Interviewer: What surface of the target does this binder cover?

Designer: A hydrophobic patch on the strands of a probable archaeal glycine cleavage system H protein, along with the largely acidic loops and helices beside it. The binder, a 65-residue miniprotein, lays two helices across them.

Interviewer: The target sequence is: MSLDRQPGSTVQTAPDPFGNRREAHRVATRVSARETTGQGSQPWRTEERTYRDPAISLMSFEVPEDCRYLDSHEWVRRRDGTVRVGISEFAQDELGDVVFVELPAEGEHLTHPDQFGVIESIKAVSDLYTPVTGTVTATNDNLRDAPELVNEDPFGDGWMLEIEPDDHSTVEDLLSPAEYREQIE

The starting binder is: PTVKEGKAMSRGLYDELLEIKKAKKEHPENAEMYEAMAEAVMERLIMVNFMKKEAKAEEARRASQ

A model of the two together, with the target as the first chain:
């Protein structure tokens, strides 16, 4: 959920306690070669594709066949009675090194497609959106001390939360692997 | 620092950042102060992230010898 999070809206979302109003400050602190040119008006989505090496643009990002996807790049995978949620390999690549992930409390009820959290990298801040309506049953405590797991293993140890959906059938309404793969190409 | 030490530092800074966010929500009249505190903690998190990457690379090199 990092690059296309709020269709037609800016990534500079609602304020948070450390919500730097601009990406420019964070960029200056980090001095990365980050490309900021997306025509979407959102700094993190502003031409995210324009600074990529052409060879990198012939991408082969993993898109597991046992997941469903949001256009904001969250994946959902069915588990015994719950679903597990994280962000795709594509999304973590666009974010860069993840240093902080803010997750909801266990027991909190989420309503699709509302924001459930925030992810912050060395160069960008993005909101995270829930793929389903339901109750949070678990969160990945390892992300408190190893947020880089999101980069290293986005579909495995980099998982973020588990949700018990109010209606399990809504997972089938999300983007298929083929539909999502087409979107990120 | 070792990878384990870096993870402990990250967890401590994470907890600190959450307390600052809570304090800001509870005391919006002090928002600028809490924003500055959060920015300082975030800079430290970024530095620890870099140190953990260096430590992981060093451990990988030693394991391959």
């Amino acid at each position: 959920m990092s690059l296309d999070r709020q269709p037609g809206s800016t990534v500079q979302t609602a304020p948070d306690p450390f919500g730097n109003r601009r990406e420019a400050h964070r960029v200056a602190t980090r001095v990365s070669a980050r490309e900021t040119t997306g025509q979407g008006s959102q700094p993190w989505r502003t031409e995210e594709r324009t600074y990529r090496d052409p060879a990198i643009s012939l991408m082969s990002f993993e898109v597991p066949e046992d997941c469903r996807y949001l256009d904001s790049h969250e994946w959902v995978r069915r588990r015994d009675g719950t679903v597990r949620v994280g962000i795709s390999e594509f999304a973590q690549d666009e974010l860069g090194d993840v240093v902080f992930v803010e997750l909801p409390a266990e027991g909190e009820h989420l309503t699709h497609p509302d924001q459930f959290g925030v992810i912050e990298s060395i160069k960008a801040v993005s909101d995270l959106y829930t793929p389903v309506t339901g109750t949070v049953t678990a969160t990945n405590d390892n992300l408190r001390d190893a947020p880089e797991l999101v980069n290293e293993d986005p579909f495995g140890d980099g998982w973020m939360l588990e949700i018990e959906p109010d209606d399990h059938s809504t997972v089938e309404d999300l983007l298929s692997p083929a539909e999502y793969r087409e979107q990120i190409e | 620092p070792t990878v384990k030490e870096g993870k402990a530092m990250s967890r401590g800074l994470y907890d600190e950042l959450l307390e600052i966010k809570k304090a800001k929500k509870e005391h919006p009249e002090n928002a600028e102060m809490y924003e500055a505190m959060a920015e300082a903690v975030m800079e430290r998190l970024i530095m620890v992230n870099f140190m953990k990457k260096e430590a992981k690379a060093e451990e990988a090199r030693r394991a391959s010898q």

How literally should I take the outcomes?

Designer: Structures and binding effects alike are model predictions, so experiments might show otherwise.

Interviewer: Each step is compared with the incumbent, the best design so far. Binder K7, in helix 1, rests against target D145. Is the K7R variant predicted to bind worse than the start?

Designer: No, better, and it becomes the incumbent. Arginine reaches target A146 as well as D145, and that broader contact may explain the gain. Binder N49 also acquires a hydrogen bond to target D97.

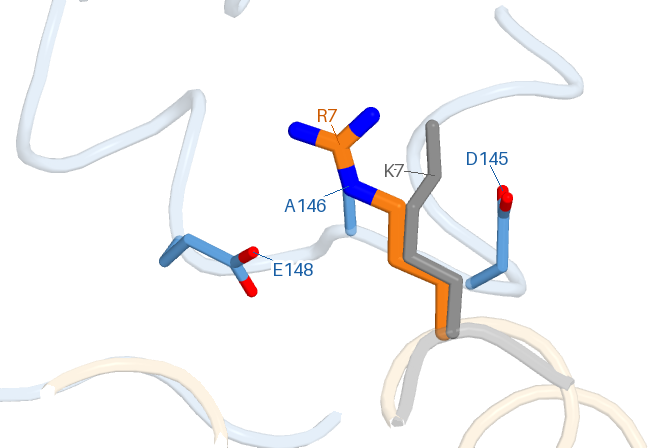
K7R beside target D145, A146 and E148, with the old side chain gray, the new one orange and target residues blue. Throughout, dashed lines are the polar contacts of just the one model drawn; a bond that most other predictions lack is treated as absent in the text.

Interviewer: In helix 2, binder K53 forms a salt bridge with target D97. Would K53H make the binder better?

Designer: Probably not; it looks far worse. Histidine hydrogen-bonds to D97 but, being shorter and mostly neutral, presumably cannot replace the charge pairing.

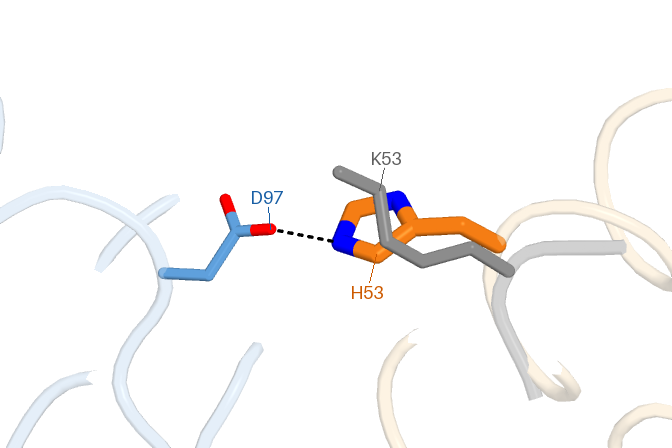
K53H beside target D97.

Interviewer: Binder K21, in helix 1, touches target F100 and pairs with E102 and E120. Binder I46, in helix 2, sits on target V99 and I122. Is K21R/I46R expected to increase affinity?

Designer: No; little change is expected, so neither is kept. R21 retains only the E120 bridge, while R46 leaves V99 but touches I122 and hydrogen-bonds to its backbone. The binder repositions, and gains and losses may cancel.

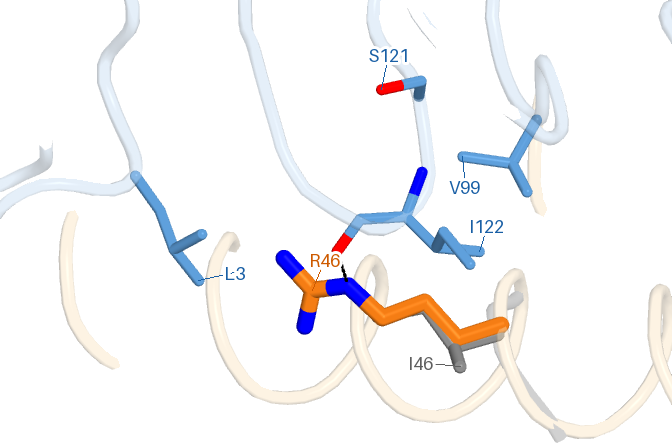
I46R near target V99, S121 and I122.

Interviewer: Binder L45, in helix 2, starts out against target F100. Is L45R predicted to bind worse than the incumbent?

Designer: Yes, far worse. Arginine hydrogen-bonds to the backbone of target V99 and R144, but the binder moves and helix 1 loses contacts, including D15's salt bridge to target R144. Accommodating a long, charged side chain here seems to disrupt the wider fit.

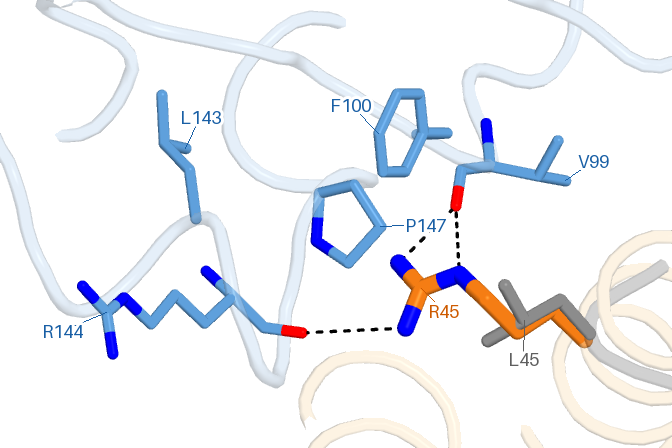
L45R among target V99, F100 and R144.

Interviewer: In helix 1, binder S10 touches target D145, and binder L18 touches target F100. Would S10T/L18V improve the binder?

Designer: Probably, yes, and both join K7R in the incumbent. T10 adds contact with target P147, while V18 makes no consistent contact. Threonine's extra methyl group may help, but this step cannot separate the two replacements.

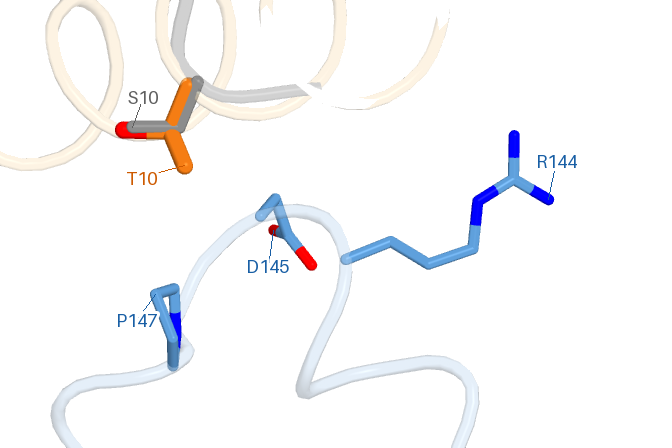
S10T beside target R144, D145 and P147.

Interviewer: Binder L45 now only grazes target V99 and F100. Is L45V expected to raise affinity?

Designer: No; a large decrease is expected. Valine settles against V99, the binder shifts, and its K56 loses a salt bridge to target E148. Leucine's shape may help seat the binder despite its light contact.

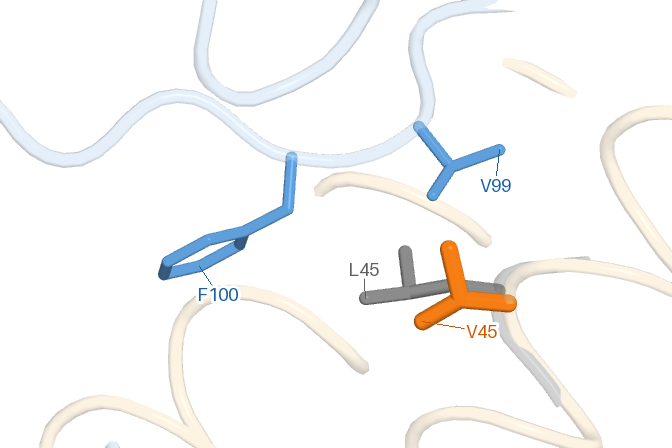
L45V beside target V99 and F100.

Interviewer: Binder N49, in helix 2, hydrogen-bonds to target D97 and lies against it and V99. Is N49Y predicted to bind worse?

Designer: Yes, worse. Tyrosine keeps those contacts and reaches target I122, but the binder moves and its K53 loses the D97 salt bridge. The bulky ring may cost more than it adds.

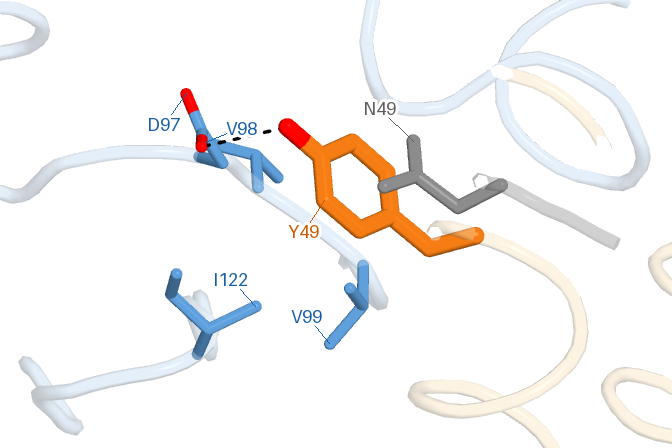
N49Y near target D97, V99 and I122.

Interviewer: Binder T10 nestles against target D145 and P147. Would T10L make the binder better?

Designer: Probably not; it looks far worse. No reliable bound arrangement emerges, so there are no new contacts to describe. Since serine and threonine both fit, leucine may simply be too large.

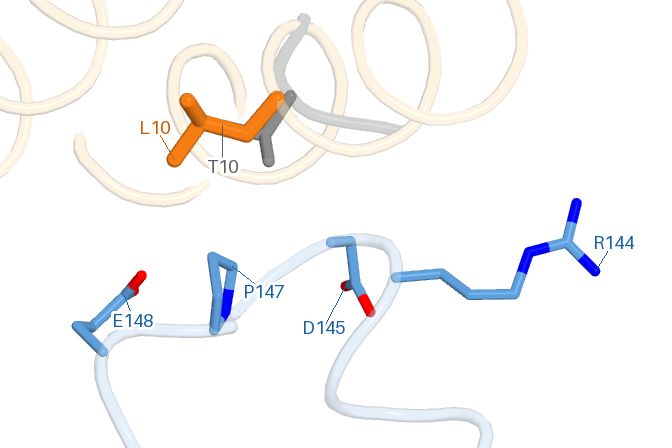
T10L laid onto the earlier design's pose, near target D145 and P147.

Interviewer: Binder R7 touches target D145 and A146, and in this incumbent also pairs with E148. Is R7L expected to increase affinity?

Designer: No; it should stay about level, and R7 remains. Leucine loses the salt bridge but keeps both other contacts. Reaching A146, which lysine does not, may matter more here than charge.

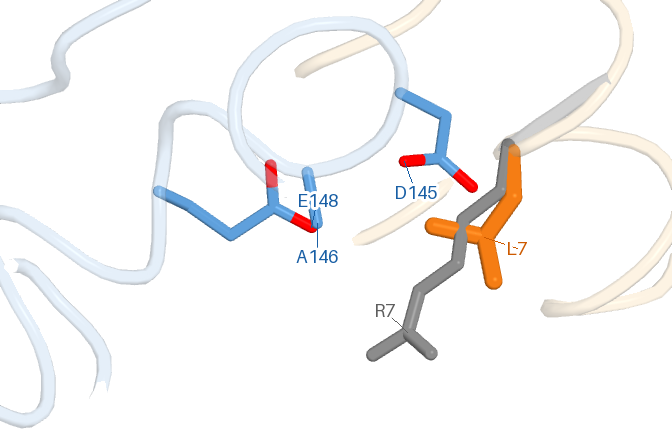
R7L beside target D145, A146 and E148.

Interviewer: A turn along from R7, binder R11 forms salt bridges with target D141 and D145 while lying against the like-charged R144. Is R7K/R11I predicted to bind worse?

Designer: Yes, far worse. K7 keeps only D145, I11 touches R144 and D145 without either bridge, and the binder moves. Lost charge pairing is a plausible cause, though neither replacement is tested alone here.

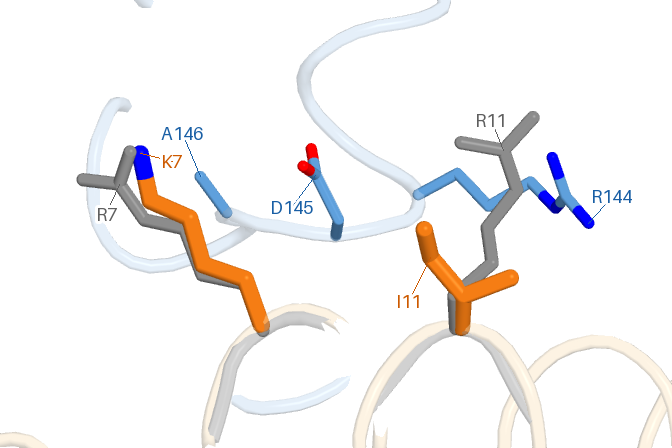
R7K/R11I near target R144, D145 and A146.

Interviewer: Binder Y14, in helix 1, leans on target F100 and R144. Would replacing it together with R7, as R7K/Y14G, improve the binder?

Designer: Probably not; it looks unchanged, and the incumbent stays. K7 again keeps only target D145, and G14 hardly reaches F100. A new backbone hydrogen bond between binder R11 and target R144 might compensate, but the contacts don't fully explain this tolerance. It does point toward R11I as the costlier replacement in the previous step.

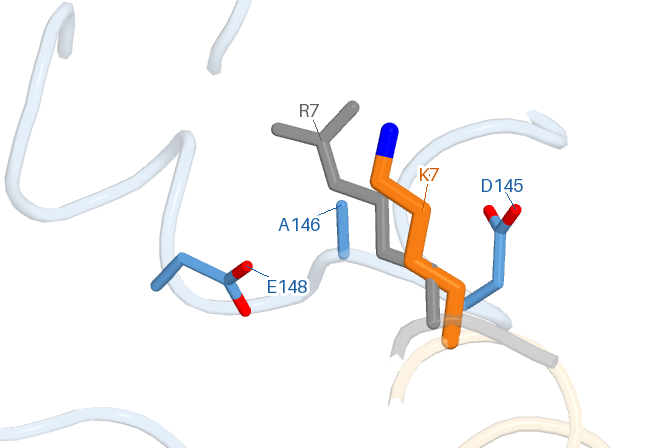
R7K beside target D145, A146 and E148.

Interviewer: Binder I46 still covers target V99 and I122. Is I46S expected to strengthen binding?

Designer: No; a large drop is expected. Serine scarcely meets either residue, and the binder repositions. A small polar side chain probably leaves this hydrophobic patch poorly covered, whereas the longer arginine at least reaches I122.

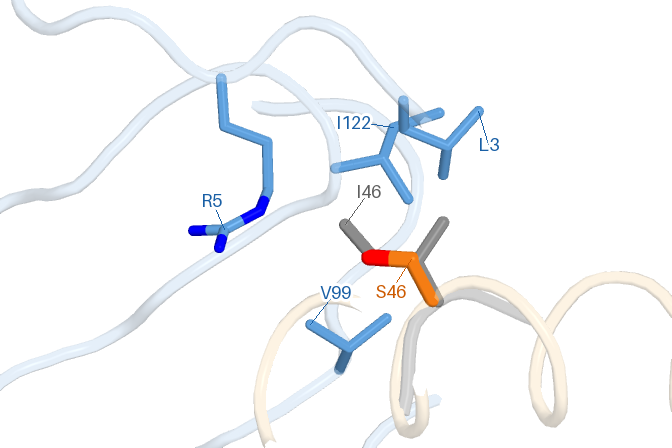
I46S near target V99 and I122.

Interviewer: Binder K56, in helix 2, pairs with target E148 and E152. Is K56S predicted to bind worse than the incumbent?

Designer: No, they're comparable, and K56 stays. Serine has no lasting target contact. The lost bridges may be worth little because water competes for those charges.

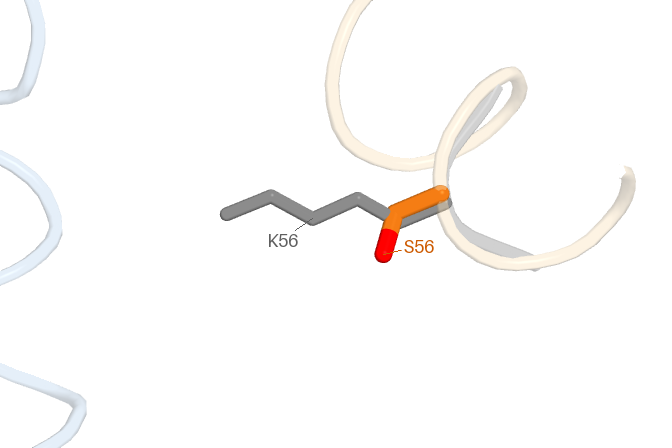
K56S, with no target residue close enough to be drawn.

Interviewer: Binder D15 forms a salt bridge with target R144, as binder K53 does with target D97. Would D15F/K53R make the binder better?

Designer: Probably not; it looks about the same and isn't carried forward. F15 lies against R144, perhaps trading charge pairing for surface contact. R53 preserves the D97 bridge, consistent with a need for positive charge there.

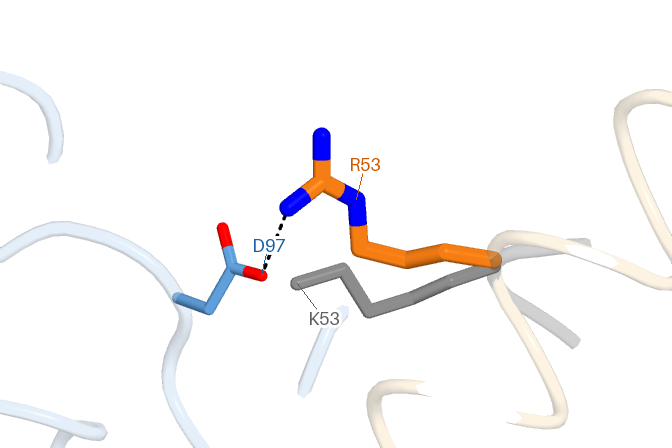
K53R beside target D97.

Interviewer: Binder R11 pairs with target D141 and D145, and binder I46 meets target V99 and I122. Is R11I/I46T expected to increase affinity?

Designer: No; a steep decrease is expected. I11 still touches target R144 and D145 but loses both bridges, and T46 keeps only I122. Either loss, or both, could be responsible.

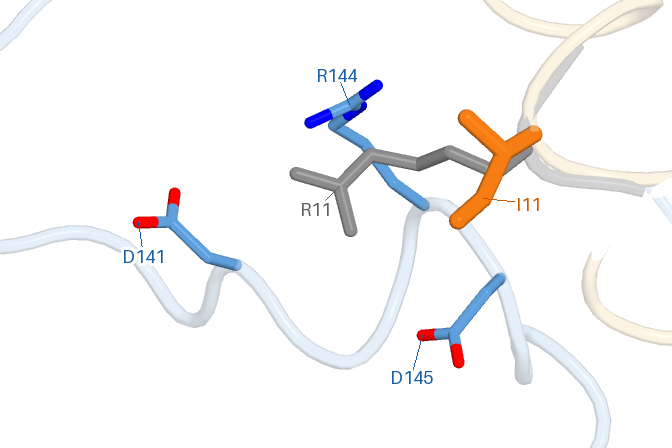
R11I beside target D141, R144 and D145.

Interviewer: Binder K21 touches target F100 and pairs with E120, while binder L45 brushes target V99 and F100. Is K21Y/L45Y predicted to bind worse?

Designer: Yes, far worse. Both tyrosines meet F100, and Y45 hydrogen-bonds to the backbone of target R144, but the E120 bridge goes. The binder shifts, separating its R7, T10 and I46 from target A146, P147 and I122, respectively. That fits a seating role for L45, though K21Y may share the blame.

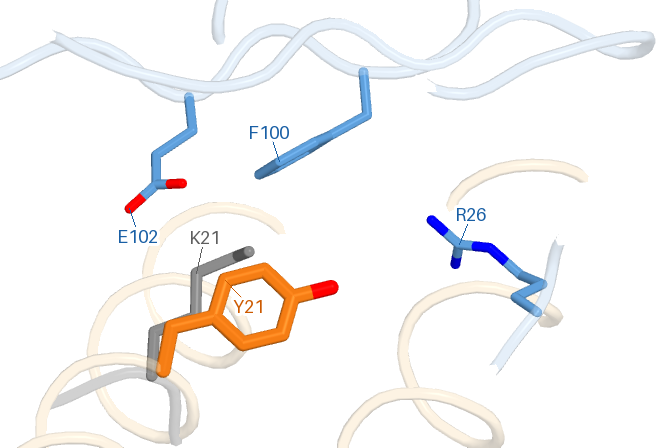
K21Y near target R26, F100 and E102.

Interviewer: Which design comes out best overall?

Designer: K7R/S10T/L18V, which is predicted to bind far better than the start, with a confidently modelled interface. Its sequence is: PTVKEGRAMTRGLYDELVEIKKAKKEHPENAEMYEAMAEAVMERLIMVNFMKKEAKAEEARRASQ

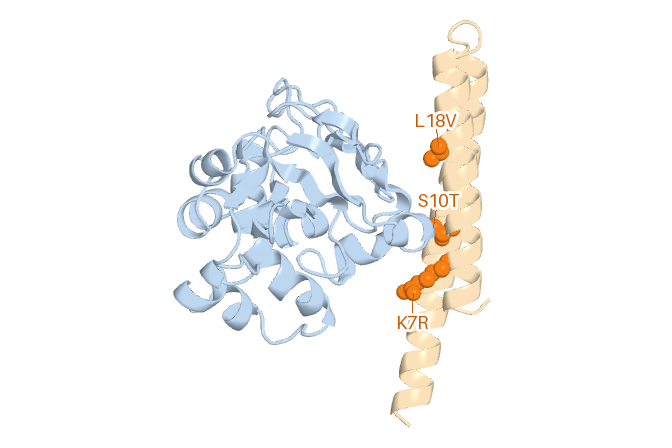
The final complex, with the target pale blue, the binder pale orange and the K7R/S10T/L18V side chains as orange spheres.

Interviewer: So what does this target want from a binder?

Designer: The predictions favor a hydrophobic centre flanked by well-placed positive charges. Over target V99, F100 and I122, they favor leucine at binder position 45 and a substantial side chain such as isoleucine at 46. On one flank, binder position 53 needs lysine, or probably arginine, to pair with target D97. On the other, binder R11 appears important for target D141 and D145, though that evidence comes from paired replacements. Nearby, they favor a compact residue such as threonine at binder position 10, and arginine or leucine at 7 to reach target A146.

Binder position 56 looks tolerant, as do 14 and 15 in the combinations tried, so salt bridges are not all equally valuable. The predictions argue against removing the charge at 11 or 53, putting a small polar residue at 46, adding much bulk at 10 or 49, or replacing L45. New local contacts can come at the expense of the fit elsewhere.